# Tuning an antibody Fv against the methyltransferase TrmO

The starting design is an antibody Fv modelled against TrmO, the tRNA (N6-threonylcarbamoyladenosine(37)-N6)-methyltransferase of Desulforhopalus sp. IMCC35007.

Target sequence: MERPQLDIIGVVHDDIKHRKDAPKNYSESRHTGVLEIYSQYTEGIRDIVAGQTIVVLFWFHKSARDVLTVYPRGDQSKGLRGVFSTRSPARPNPIAISELEVCSVEGNFLKVVGLDVLDGTPIVDIKKKID

Starting design: VH: QVQLVQSGAEVKKPGASVKVSCKASGYNLTKYGISWVRQAPGQGLEWMGVIFLFSLTKYAQKLQGRVTMTTDTSTSTAYMELRSLRSDDTAVYYCARRDPNQLDVWGQGTTVTVSS VL: DIQMTQSPSSLSASVGDRVTITCRASEDIDNSLSWYQQKPGKAPKLLIYAADKLQTGVPSRFSGSGSGTDFTLTISSLQPEDFATYYCQQNFPKSTFGQGTKLEIK

Predicted complex (target, then binder):
């Protein structure tokens, strides 16, 4: 079977330049930023409006891909966890996930709150949050 | 037809500033970033920066502090201002549409000459 | 900033030749790379995007390959109109170009 290929649909713009400056997860973050969605995907965001929470998937191409266990949030006191019981991007397919609140939508740009990823991080998908 | 039309040639003295305009037509300026690229005589392409909606900008490190990029969506025009000009800023300055992340449509170029 | 290094800086080739130009990134850029052609006195023209995808209207003799740090532009059968300078560009939002490769037809 051929390996699946992801299309990058957009990119993150924020003021987080280094991993140590990033919030530990999106649930703790007050950081605002902008999701740029590339113009060929405009129809895909047509129904996204301010006030919604969206689920965004990122590609962490530099993340370790041969890792199957991590300490949750780096806390060794909690013991090792299998990566598939975590949201760690250190995993065979380094996809990260965040739940972001949409503040405004203008053109192909979404202002959001809750960012916990570096400036320039690629976006590979956006999904509806299921209540 | 998608088109970028730039302002005319400029001659400046060292220490002055220059502001080049780039008028977009045939598409919605709010959907794309606009990159600025310059080329000194006989030299290669040098990426200067990009501007997106919300005045979101990224600049080449070497130009940080000397360059400002803006847009006016009501006139569909992007601007690049380079301050504290030096003779090695003599170049052709291009604007280009970023779609999705490559530069698919280019302006005709604006020659800026910096001389005493 | 990510450095892009092209090789060779110039080359001469005959009509009908297969030509390869390489571009190396100083760090992993996945497939975020494009190739441009520039003729004297003209703005650059996009040839290849996403490392290996052909822009609309570009002849099929042009192709791109590579991922990560090493990328190649190939012209399978050189034509007289291919005399130009070729640039690679890494396409992260904070972007950079290679220094260029001048192709002379002889």
């Amino acid at each position: 079977m051929e390996r699946p290929q992801l299309d990058i649909i957009g990119v993150v713009h924020d003021d987080i330049k280094h991993r140590k400056d990033a919030p530990k997860n999106y649930s703790e973050s007050r950081h605002t930023g902008v999701l740029e969605i590339y113009s060929q995907y405009t129809e895909g965001i047509r129904d996204i409006v301010a006030g919604q929470t969206i689920v965004v998937l990122f590609w962490f191409h530099k993340s370790a891909r041969d890792v199957l266990t991590v300490y949750p949030r780096g806390d060794q006191s909690k013991g090792l966890r299998g990566v598939f019981s975590t949201r760690s991007p250190a995993r065979p397919n380094p996809i990260a996930i965040s739940e972001l609140e949409v503040c405004s939508v203008e053109g192909n740009f979404l202002k959001v709150v809750g960012l916990d990823v570096l400036d320039g991080t690629p976006i590979v998908d956006i999904k509806k949050k299921i209540d | 037809q998608v088109q970028l039309v730039q302002s005319g040639a400029e001659v400046k003295k060292p220490g002055a500033s220059v502001k080049v305009s780039c008028k977009a037509s045939g598409y919605n300026l709010t959907k794309y970033g606009i990159s600025w690229v310059r080329q000194a005589p006989g030299q290669g392409l040098e990426w200067m920066g990009v501007i997106f909606l919300f005045s979101l900008t990224k600049y080449a490190q070497k130009l940080q502090g000397r360059v400002t990029m803006t847009t006016d969506t009501s006139t569909s025009t992007a601007y690049m201002e380079l301050r504290s000009l030096r003779s090695d800023d003599t170049a052709v300055y291009y604007c280009a549409r970023r779609d999705p992340n490559q530069l698919d449509v280019w302006g005709q170029g604006t020659t800026v000459t910096v001389s005493s | 900033d990510i450095q892009m290094t092209q090789s060779p800086s110039s080359l001469s080739a005959s009509v009908g030749d297969r030509v390869t130009i390489t571009c190396r990134a100083s760090e992993d850029i996945d497939n975020s790379l494009s190739w441009y052609q520039q003729k004297p006195g003209k703005a650059p023209k996009l040839l290849i995007y996403a490392a290996d995808k052909l822009q609309t209207g570009v002849p099929s003799r042009f192709s791109g390959s590579g991922s990560g740090t090493d990328f190649t532009l190939t012209i399978s059968s050189l034509q007289p109109e291919d005399f130009a300078t070729y640039y690679c560009q890494q396409n992260f939002p904070k972007s950079t170009f290679g220094q260029g490769t001048k192709l002379e037809i002889k």

Binder residues carry H: (heavy chain) or L: (light chain), and target residues have no prefix. Numbering is sequential along each chain and follows no antibody scheme. Every structure and outcome here is a computer prediction, and none is a laboratory measurement.

At the start, CDR-H2 lays H:Phe52, H:Leu53, H:Phe54 and H:Leu56 across target strands bearing His13, Val34, Glu36, Glu106, Phe109 and Lys111. CDR-H1 and CDR-H3 reach the loop holding Tyr38 and Ser39. Salt bridges join H:Lys58 to Asp119, H:Arg98 to Glu36 and L:Glu27 to Lys62, and the light chain also touches Val11, His13 and His61.

## Variant 1

The substitutions are H:p.Lys31Ser, H:p.Tyr32His, H:p.Pro100Phe and L:p.Asp28Asn. H:Lys31 rests against Asn108, H:Tyr32 hydrogen-bonds to Ser39, H:Pro100 lies on Tyr38, and L:Asp28 meets His61 through packing and a backbone hydrogen bond.

Predicted binding is reduced, so the starting design remains the current lead. The variant has no reliable placement on the target. Disturbing contacts in three loops at once may be too much, but no single substitution can be blamed.

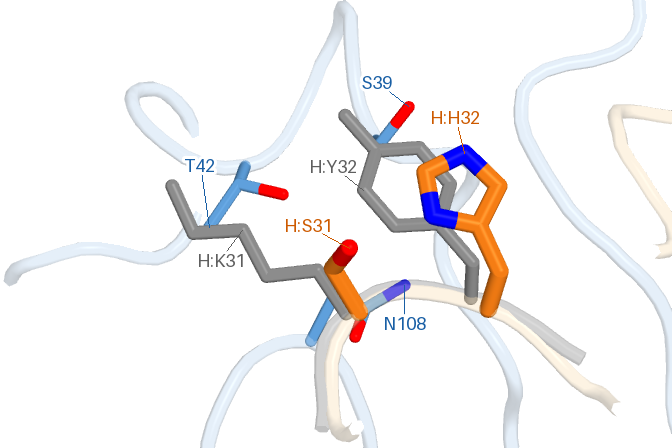
H:p.Lys31Ser and H:p.Tyr32His near Ser39, Thr42 and Asn108, with old side chains in gray, new ones in orange and target residues in blue. Each close-up shows one of several predicted models, with close polar atoms joined by dashes; the discussion ignores those that don't recur across predictions.

## Variant 2

H:p.Leu53Pro changes a CDR-H2 residue that sits against Glu106 and Phe109.

This variant comes out far ahead in the prediction and becomes the current lead. Proline keeps both contacts, while neighboring H:Phe54 adds Ser104 and Val105. Proline restricts the backbone, so it plausibly holds the loop in a shape that seats that phenyl ring better. The gain comes despite losing the contacts of H:Lys31 with Asn108 and H:Phe52 with Glu36, along with the H:Tyr32 hydrogen bond to Ser39.

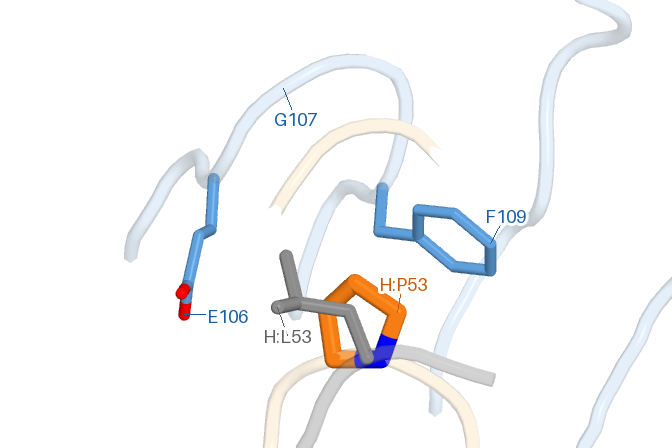
H:p.Leu53Pro beside Glu106, Gly107 and Phe109.

## Variant 3

H:p.Gly33Pro replaces a CDR-H1 glycine that only grazes Phe109.

The calculation disfavors it, and the glycine stays. The proline ring does pack against Phe109, and hydrogen bonds appear from H:Thr30 to Glu106 and from H:Lys58 to His13. However, H:Pro53 leaves Glu106, H:Asp99 loses its hydrogen bond to Ser39, and H:Pro100 comes off Tyr38. The weaker hold of CDR-H3 on that target loop probably outweighs the gains.

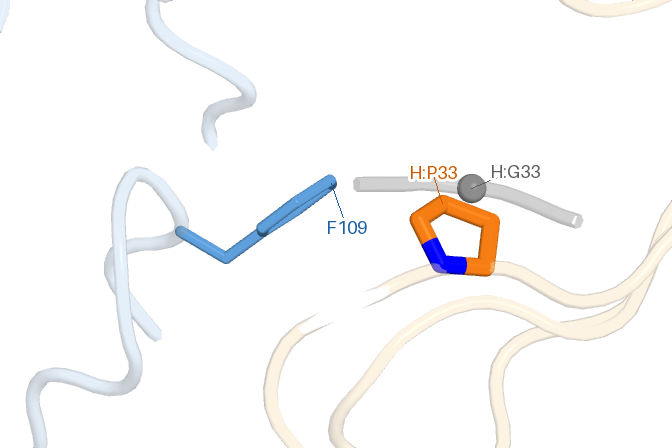
H:p.Gly33Pro next to Phe109.

## Variant 4

This variant combines H:p.Thr30Ser, H:p.Lys31Tyr, H:p.Ile34Met and H:p.Asn101Arg. In the current lead, H:Thr30 contacts Glu106 and H:Asn101 contacts Tyr38. H:Lys31 merely brushes Thr42, Gly107, Asn108 and Phe109, and H:Ile34 has no consistent target contact.

Predicted binding is improved, and all four are carried forward. H:Tyr31 settles on Gly107, H:Arg101 keeps the Tyr38 contact, H:Ser30 hardly reaches Glu106, and H:Met34 stays out of the interface. Glycine leaves its backbone exposed to a flat ring, which could explain the gain, although the tyrosine's contribution is not isolated.

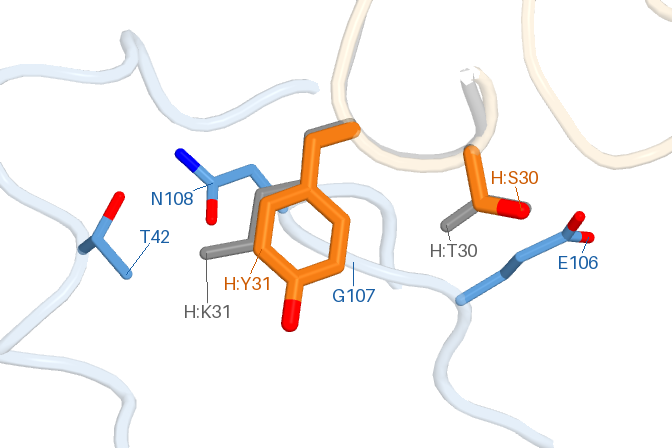
H:p.Lys31Tyr and H:p.Thr30Ser with Thr42, Glu106, Gly107 and Asn108.

## Variant 5

Next come H:p.Ser30Pro, H:p.Phe52Tyr, H:p.Phe54Tyr and L:p.Glu27Tyr. H:Ser30 and L:Glu27 now only skim Glu106 and Lys62, respectively. H:Phe52 lies on His13 and Phe109. H:Phe54 contacts Val34, Ser104, Val105, Glu106, Phe109 and Lys111, with a backbone hydrogen bond to Glu106.

Predicted binding is much weaker, and the current lead stands. No convincing pose emerges. Hydroxyls on two closely packed rings may be hard to accommodate, though the other two substitutions could also contribute.

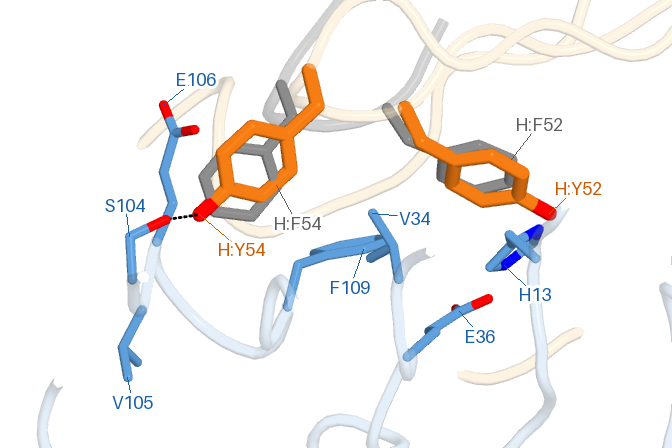
H:p.Phe54Tyr and H:p.Phe52Tyr among His13, Val34, Glu106 and Phe109.

## Variant 6

H:p.Tyr31His swaps the ring lying on Gly107 for a smaller one.

Predicted binding is essentially unchanged, so tyrosine is retained. Histidine covers Gly107 too, while H:Lys58 gains a hydrogen bond to His13 and H:Pro53 loses touch with Glu106. Either ring apparently serves here.

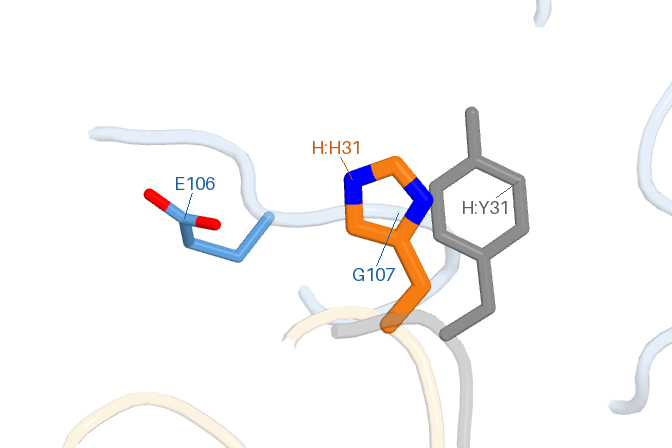
H:p.Tyr31His beside Glu106 and Gly107.

## Variant 7

Here the substitutions are H:p.Tyr31Gly, H:p.Phe54Pro, H:p.Asp99Asn and H:p.Pro100Phe. H:Tyr31 covers Gly107, H:Phe54 spans the patch around Val34 and Phe109, H:Asp99 bonds to Ser39, and H:Pro100 touches Tyr38.

The variant falls far behind in the prediction and is dropped. Its position on the target is too uncertain to read contacts from. Removing two interface rings is a likely cause, particularly as proline cannot cover the area that H:Phe54 does, but the CDR-H3 changes may matter as well.

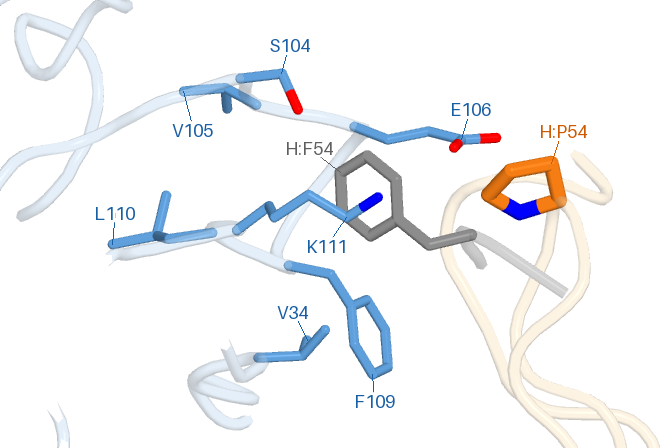
H:p.Phe54Pro, with the variant laid onto the earlier design's pose, near Val34, Glu106, Phe109 and Lys111.

## Variant 8

H:p.Tyr31Asp, H:p.Phe52Val, H:p.Phe54Tyr and H:p.Arg101Gly are made together. The old residues touch, in order, Gly107, the His13 and Phe109 pair, the strand patch from Val34 to Lys111, and Tyr38.

The calculation strongly disfavors this set, and none of it is kept. Again there is no dependable pose. Valine and glycine offer less packing surface, and aspartate could bring a negative charge near Glu106, but these possibilities cannot be separated.

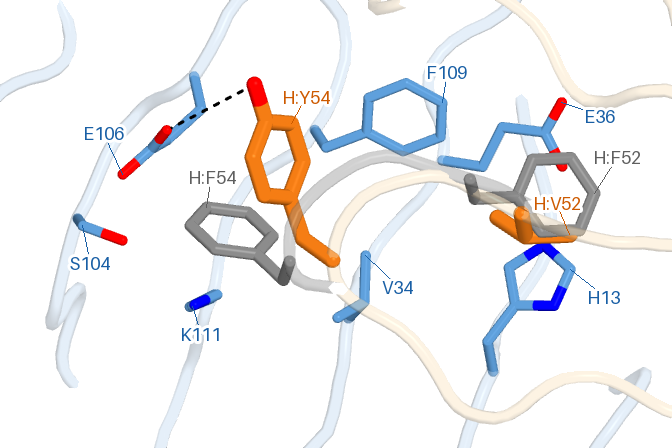
H:p.Phe54Tyr and H:p.Phe52Val with His13, Val34, Glu106 and Phe109.

## Variant 9

This variant carries H:p.Ser30Gly, H:p.Tyr31Phe and H:p.Phe54Tyr. The serine is at the fringe of Glu106, the tyrosine is on Gly107, and the phenylalanine sits among Val34, Ser104 to Glu106, Phe109 and Lys111.

Predicted binding is weaker, leaving the current lead in place. H:Gly30 still only grazes Glu106, H:Phe31 packs on Glu106 and Gly107, and H:Pro53 loses Glu106. H:Tyr54 keeps most of the old packing, though not Val105, and hydrogen-bonds to Ser104 and to the backbone at Ser104 and Glu106. Those bonds may not repay the cost of taking a hydroxyl out of water, or glycine may loosen CDR-H1. The contacts alone do not settle it.

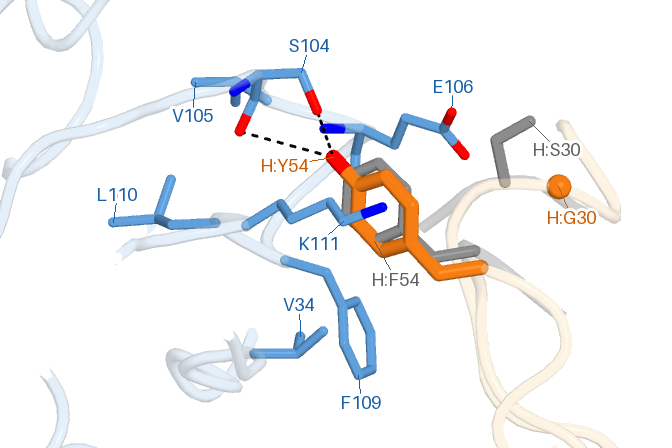
H:p.Phe54Tyr and H:p.Ser30Gly near Val34, Ser104, Glu106 and Phe109.

## Variant 10

H:p.Asn28Thr, H:p.Gly33Pro, H:p.Gln102Arg and L:p.Ser32Asn all alter residues with no stable target contact in the current lead.

The combination comes out behind in the prediction and is set aside. Of the new residues, only H:Pro33 reaches the target, at Phe109. H:Pro53 loses Glu106, H:Asp99 loses its Ser39 hydrogen bond, and H:Arg101 leaves Tyr38. The resemblance to variant 3 suggests that this proline again unsettles CDR-H3.

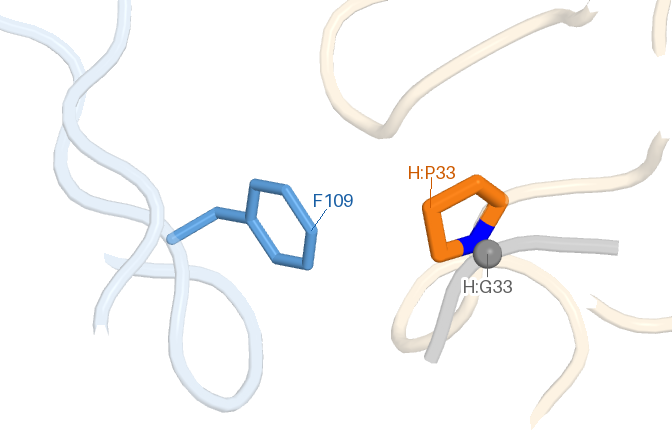
H:p.Gly33Pro alongside Phe109.

## Variant 11

H:p.Lys58Ser shortens a CDR-H2 side chain that packs against His13 and forms a salt bridge with Asp119, while lying close to the like charge of Lys17.

Predicted binding is reduced, so lysine stays. Serine makes no lasting contact with the target. Because this is a lone substitution, it suggests that the lysine's reach and charge are worth more than any relief from repulsion by Lys17.

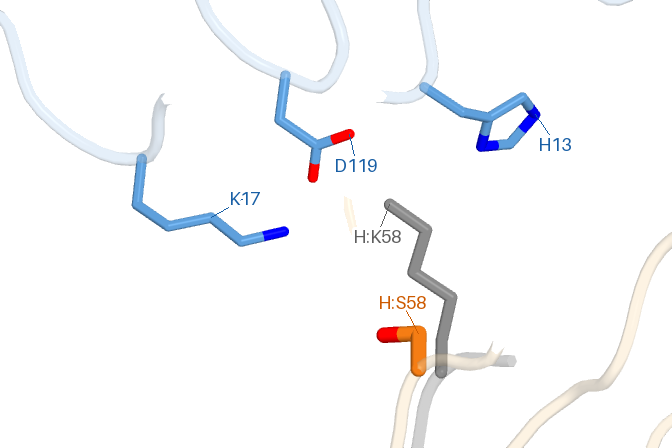
H:p.Lys58Ser with His13, Lys17 and Asp119.

## Variant 12

The substitutions are H:p.Ser30Leu, H:p.Tyr31Leu, H:p.Leu56Ser and H:p.Lys58Trp. H:Ser30 skims Glu106, H:Tyr31 covers Gly107, H:Leu56 rests on His13 and Val34, and H:Lys58 engages His13 and Asp119.

Predicted binding is far weaker, and the current lead is unchanged. The Fv finds no well-defined position. Tryptophan cannot make the salt bridge and serine offers little to Val34, so CDR-H2 may be weakened twice over, on top of any effect in CDR-H1.

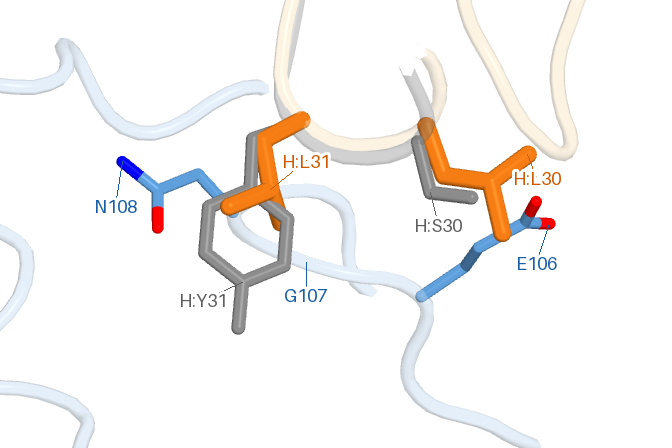
H:p.Tyr31Leu and H:p.Ser30Leu, with the variant laid onto the earlier design's pose, near Glu106, Gly107 and Asn108.

## Variant 13

This one joins H:p.Tyr31Phe, H:p.Phe54Ser, H:p.Leu56Ile and H:p.Asp99Met. The outgoing residues contact, respectively, Gly107, the broad patch around Phe109, His13 with Val34, and Ser39.

It is heavily disfavored by the calculation and is not taken further. No trustworthy pose results. H:Phe31 allows a pose in variant 9, so suspicion falls more on losing the ring at H:54 and the polar group at H:99, though isoleucine is not cleared.

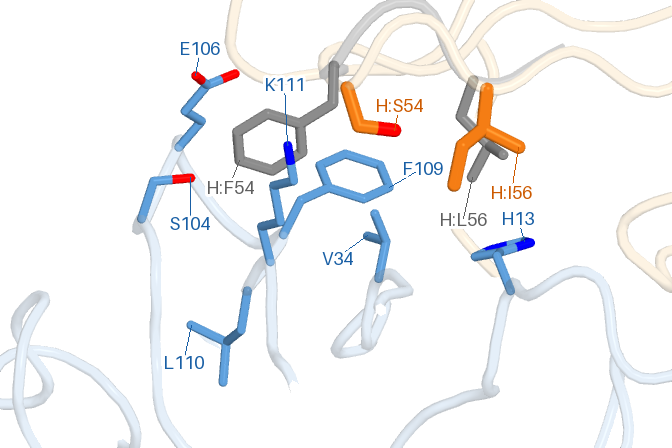
H:p.Phe54Ser and H:p.Leu56Ile among His13, Val34, Phe109 and Lys111.

## Variant 14

H:p.Tyr31His, H:p.Gly33Pro and H:p.Pro100Asp are combined. H:Tyr31 lies on Gly107, H:Gly33 has no regular contact, and H:Pro100 packs against Tyr38.

The calculation favors this variant, which becomes the current lead with all three substitutions. H:His31 packs on Glu106 and Gly107 and hydrogen-bonds to the Gly107 backbone, while H:Pro33 meets Phe109. H:Asp100 packs on Tyr38 and Ser39 and bonds to both the side chain and backbone of Ser39, despite sitting near negatively charged Glu36.

Elsewhere, H:Ser30 bonds to Glu106, H:Phe54 adds Leu110, and H:Lys58 bonds to His13 and is no longer close to Lys17. As in the earlier H:Pro33 variants, H:Pro53 loses Glu106 and H:Asp99 loses Ser39. This time H:Asp100 holds the Tyr38 and Ser39 loop, which may offset the proline's cost. Aspartate is never tested alone, so that remains an inference.

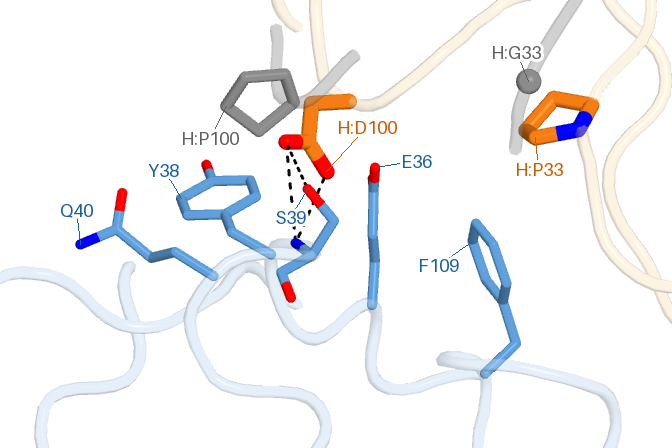
H:p.Pro100Asp and H:p.Gly33Pro with Glu36, Tyr38, Ser39 and Phe109.

## Variant 15

L:p.Lys94Tyr changes a CDR-L3 residue that has no persistent contact with the target.

The variant comes out about level in the prediction and is not adopted. Tyrosine forms a hydrogen bond to Lys17, but a bond to a flexible, probably water-exposed side chain may add little.

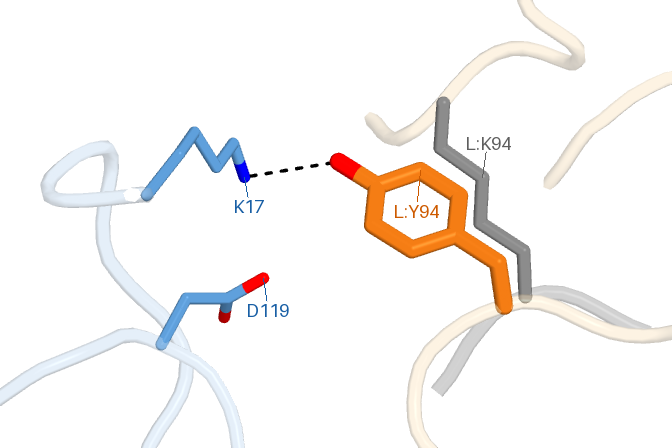
L:p.Lys94Tyr near Lys17 and Asp119.

## What the target wants from a binder

The best design overall is variant 14. Its predicted binding is much stronger than the starting design's, with moderate confidence in the modelled interface. Relative to the start, it carries H:p.Thr30Ser, H:p.Lys31His, H:p.Gly33Pro, H:p.Ile34Met, H:p.Leu53Pro, H:p.Pro100Asp and H:p.Asn101Arg.

Final design: VH: QVQLVQSGAEVKKPGASVKVSCKASGYNLSHYPMSWVRQAPGQGLEWMGVIFPFSLTKYAQKLQGRVTMTTDTSTSTAYMELRSLRSDDTAVYYCARRDDRQLDVWGQGTTVTVSS VL: DIQMTQSPSSLSASVGDRVTITCRASEDIDNSLSWYQQKPGKAPKLLIYAADKLQTGVPSRFSGSGSGTDFTLTISSLQPEDFATYYCQQNFPKSTFGQGTKLEIK

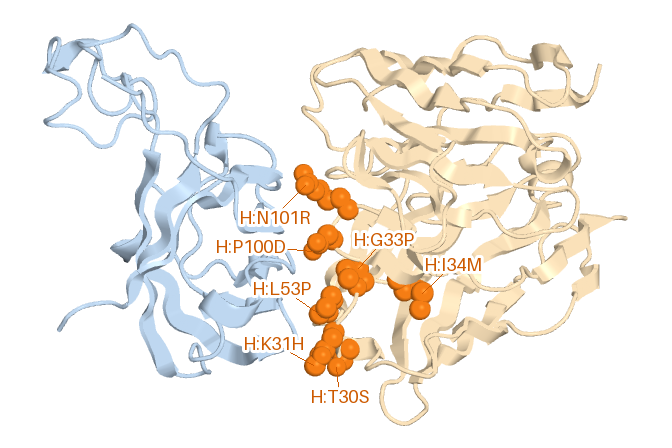
The whole final complex, with the target in pale blue, the binder in pale orange and side chains that differ from the start as orange spheres.

The predictions favor a nonpolar CDR-H2 surface over His13, Val34 and Phe109, built from H:Phe52, H:Phe54 and H:Leu56. Proline at H:53 gives the clearest single gain. Around this core, they favor a long positive side chain at H:58 for Asp119 and His13, and a ring such as histidine or tyrosine at H:31 over Gly107.

The Tyr38 and Ser39 loop appears to need both packing and a hydrogen-bond partner, supplied here by H:Arg101 and H:Asp100. H:Arg98 pairs with Glu36, and L:Phe92 covers Val11 and Gly120, though neither is varied.

The predictions argue against shortening H:Lys58 to serine, and against adding H:Pro33 without another way to hold Tyr38 and Ser39. Replacing H:Phe54 also looks risky: every variant that does so comes out behind in the prediction, even with tyrosine, although each carries other substitutions too.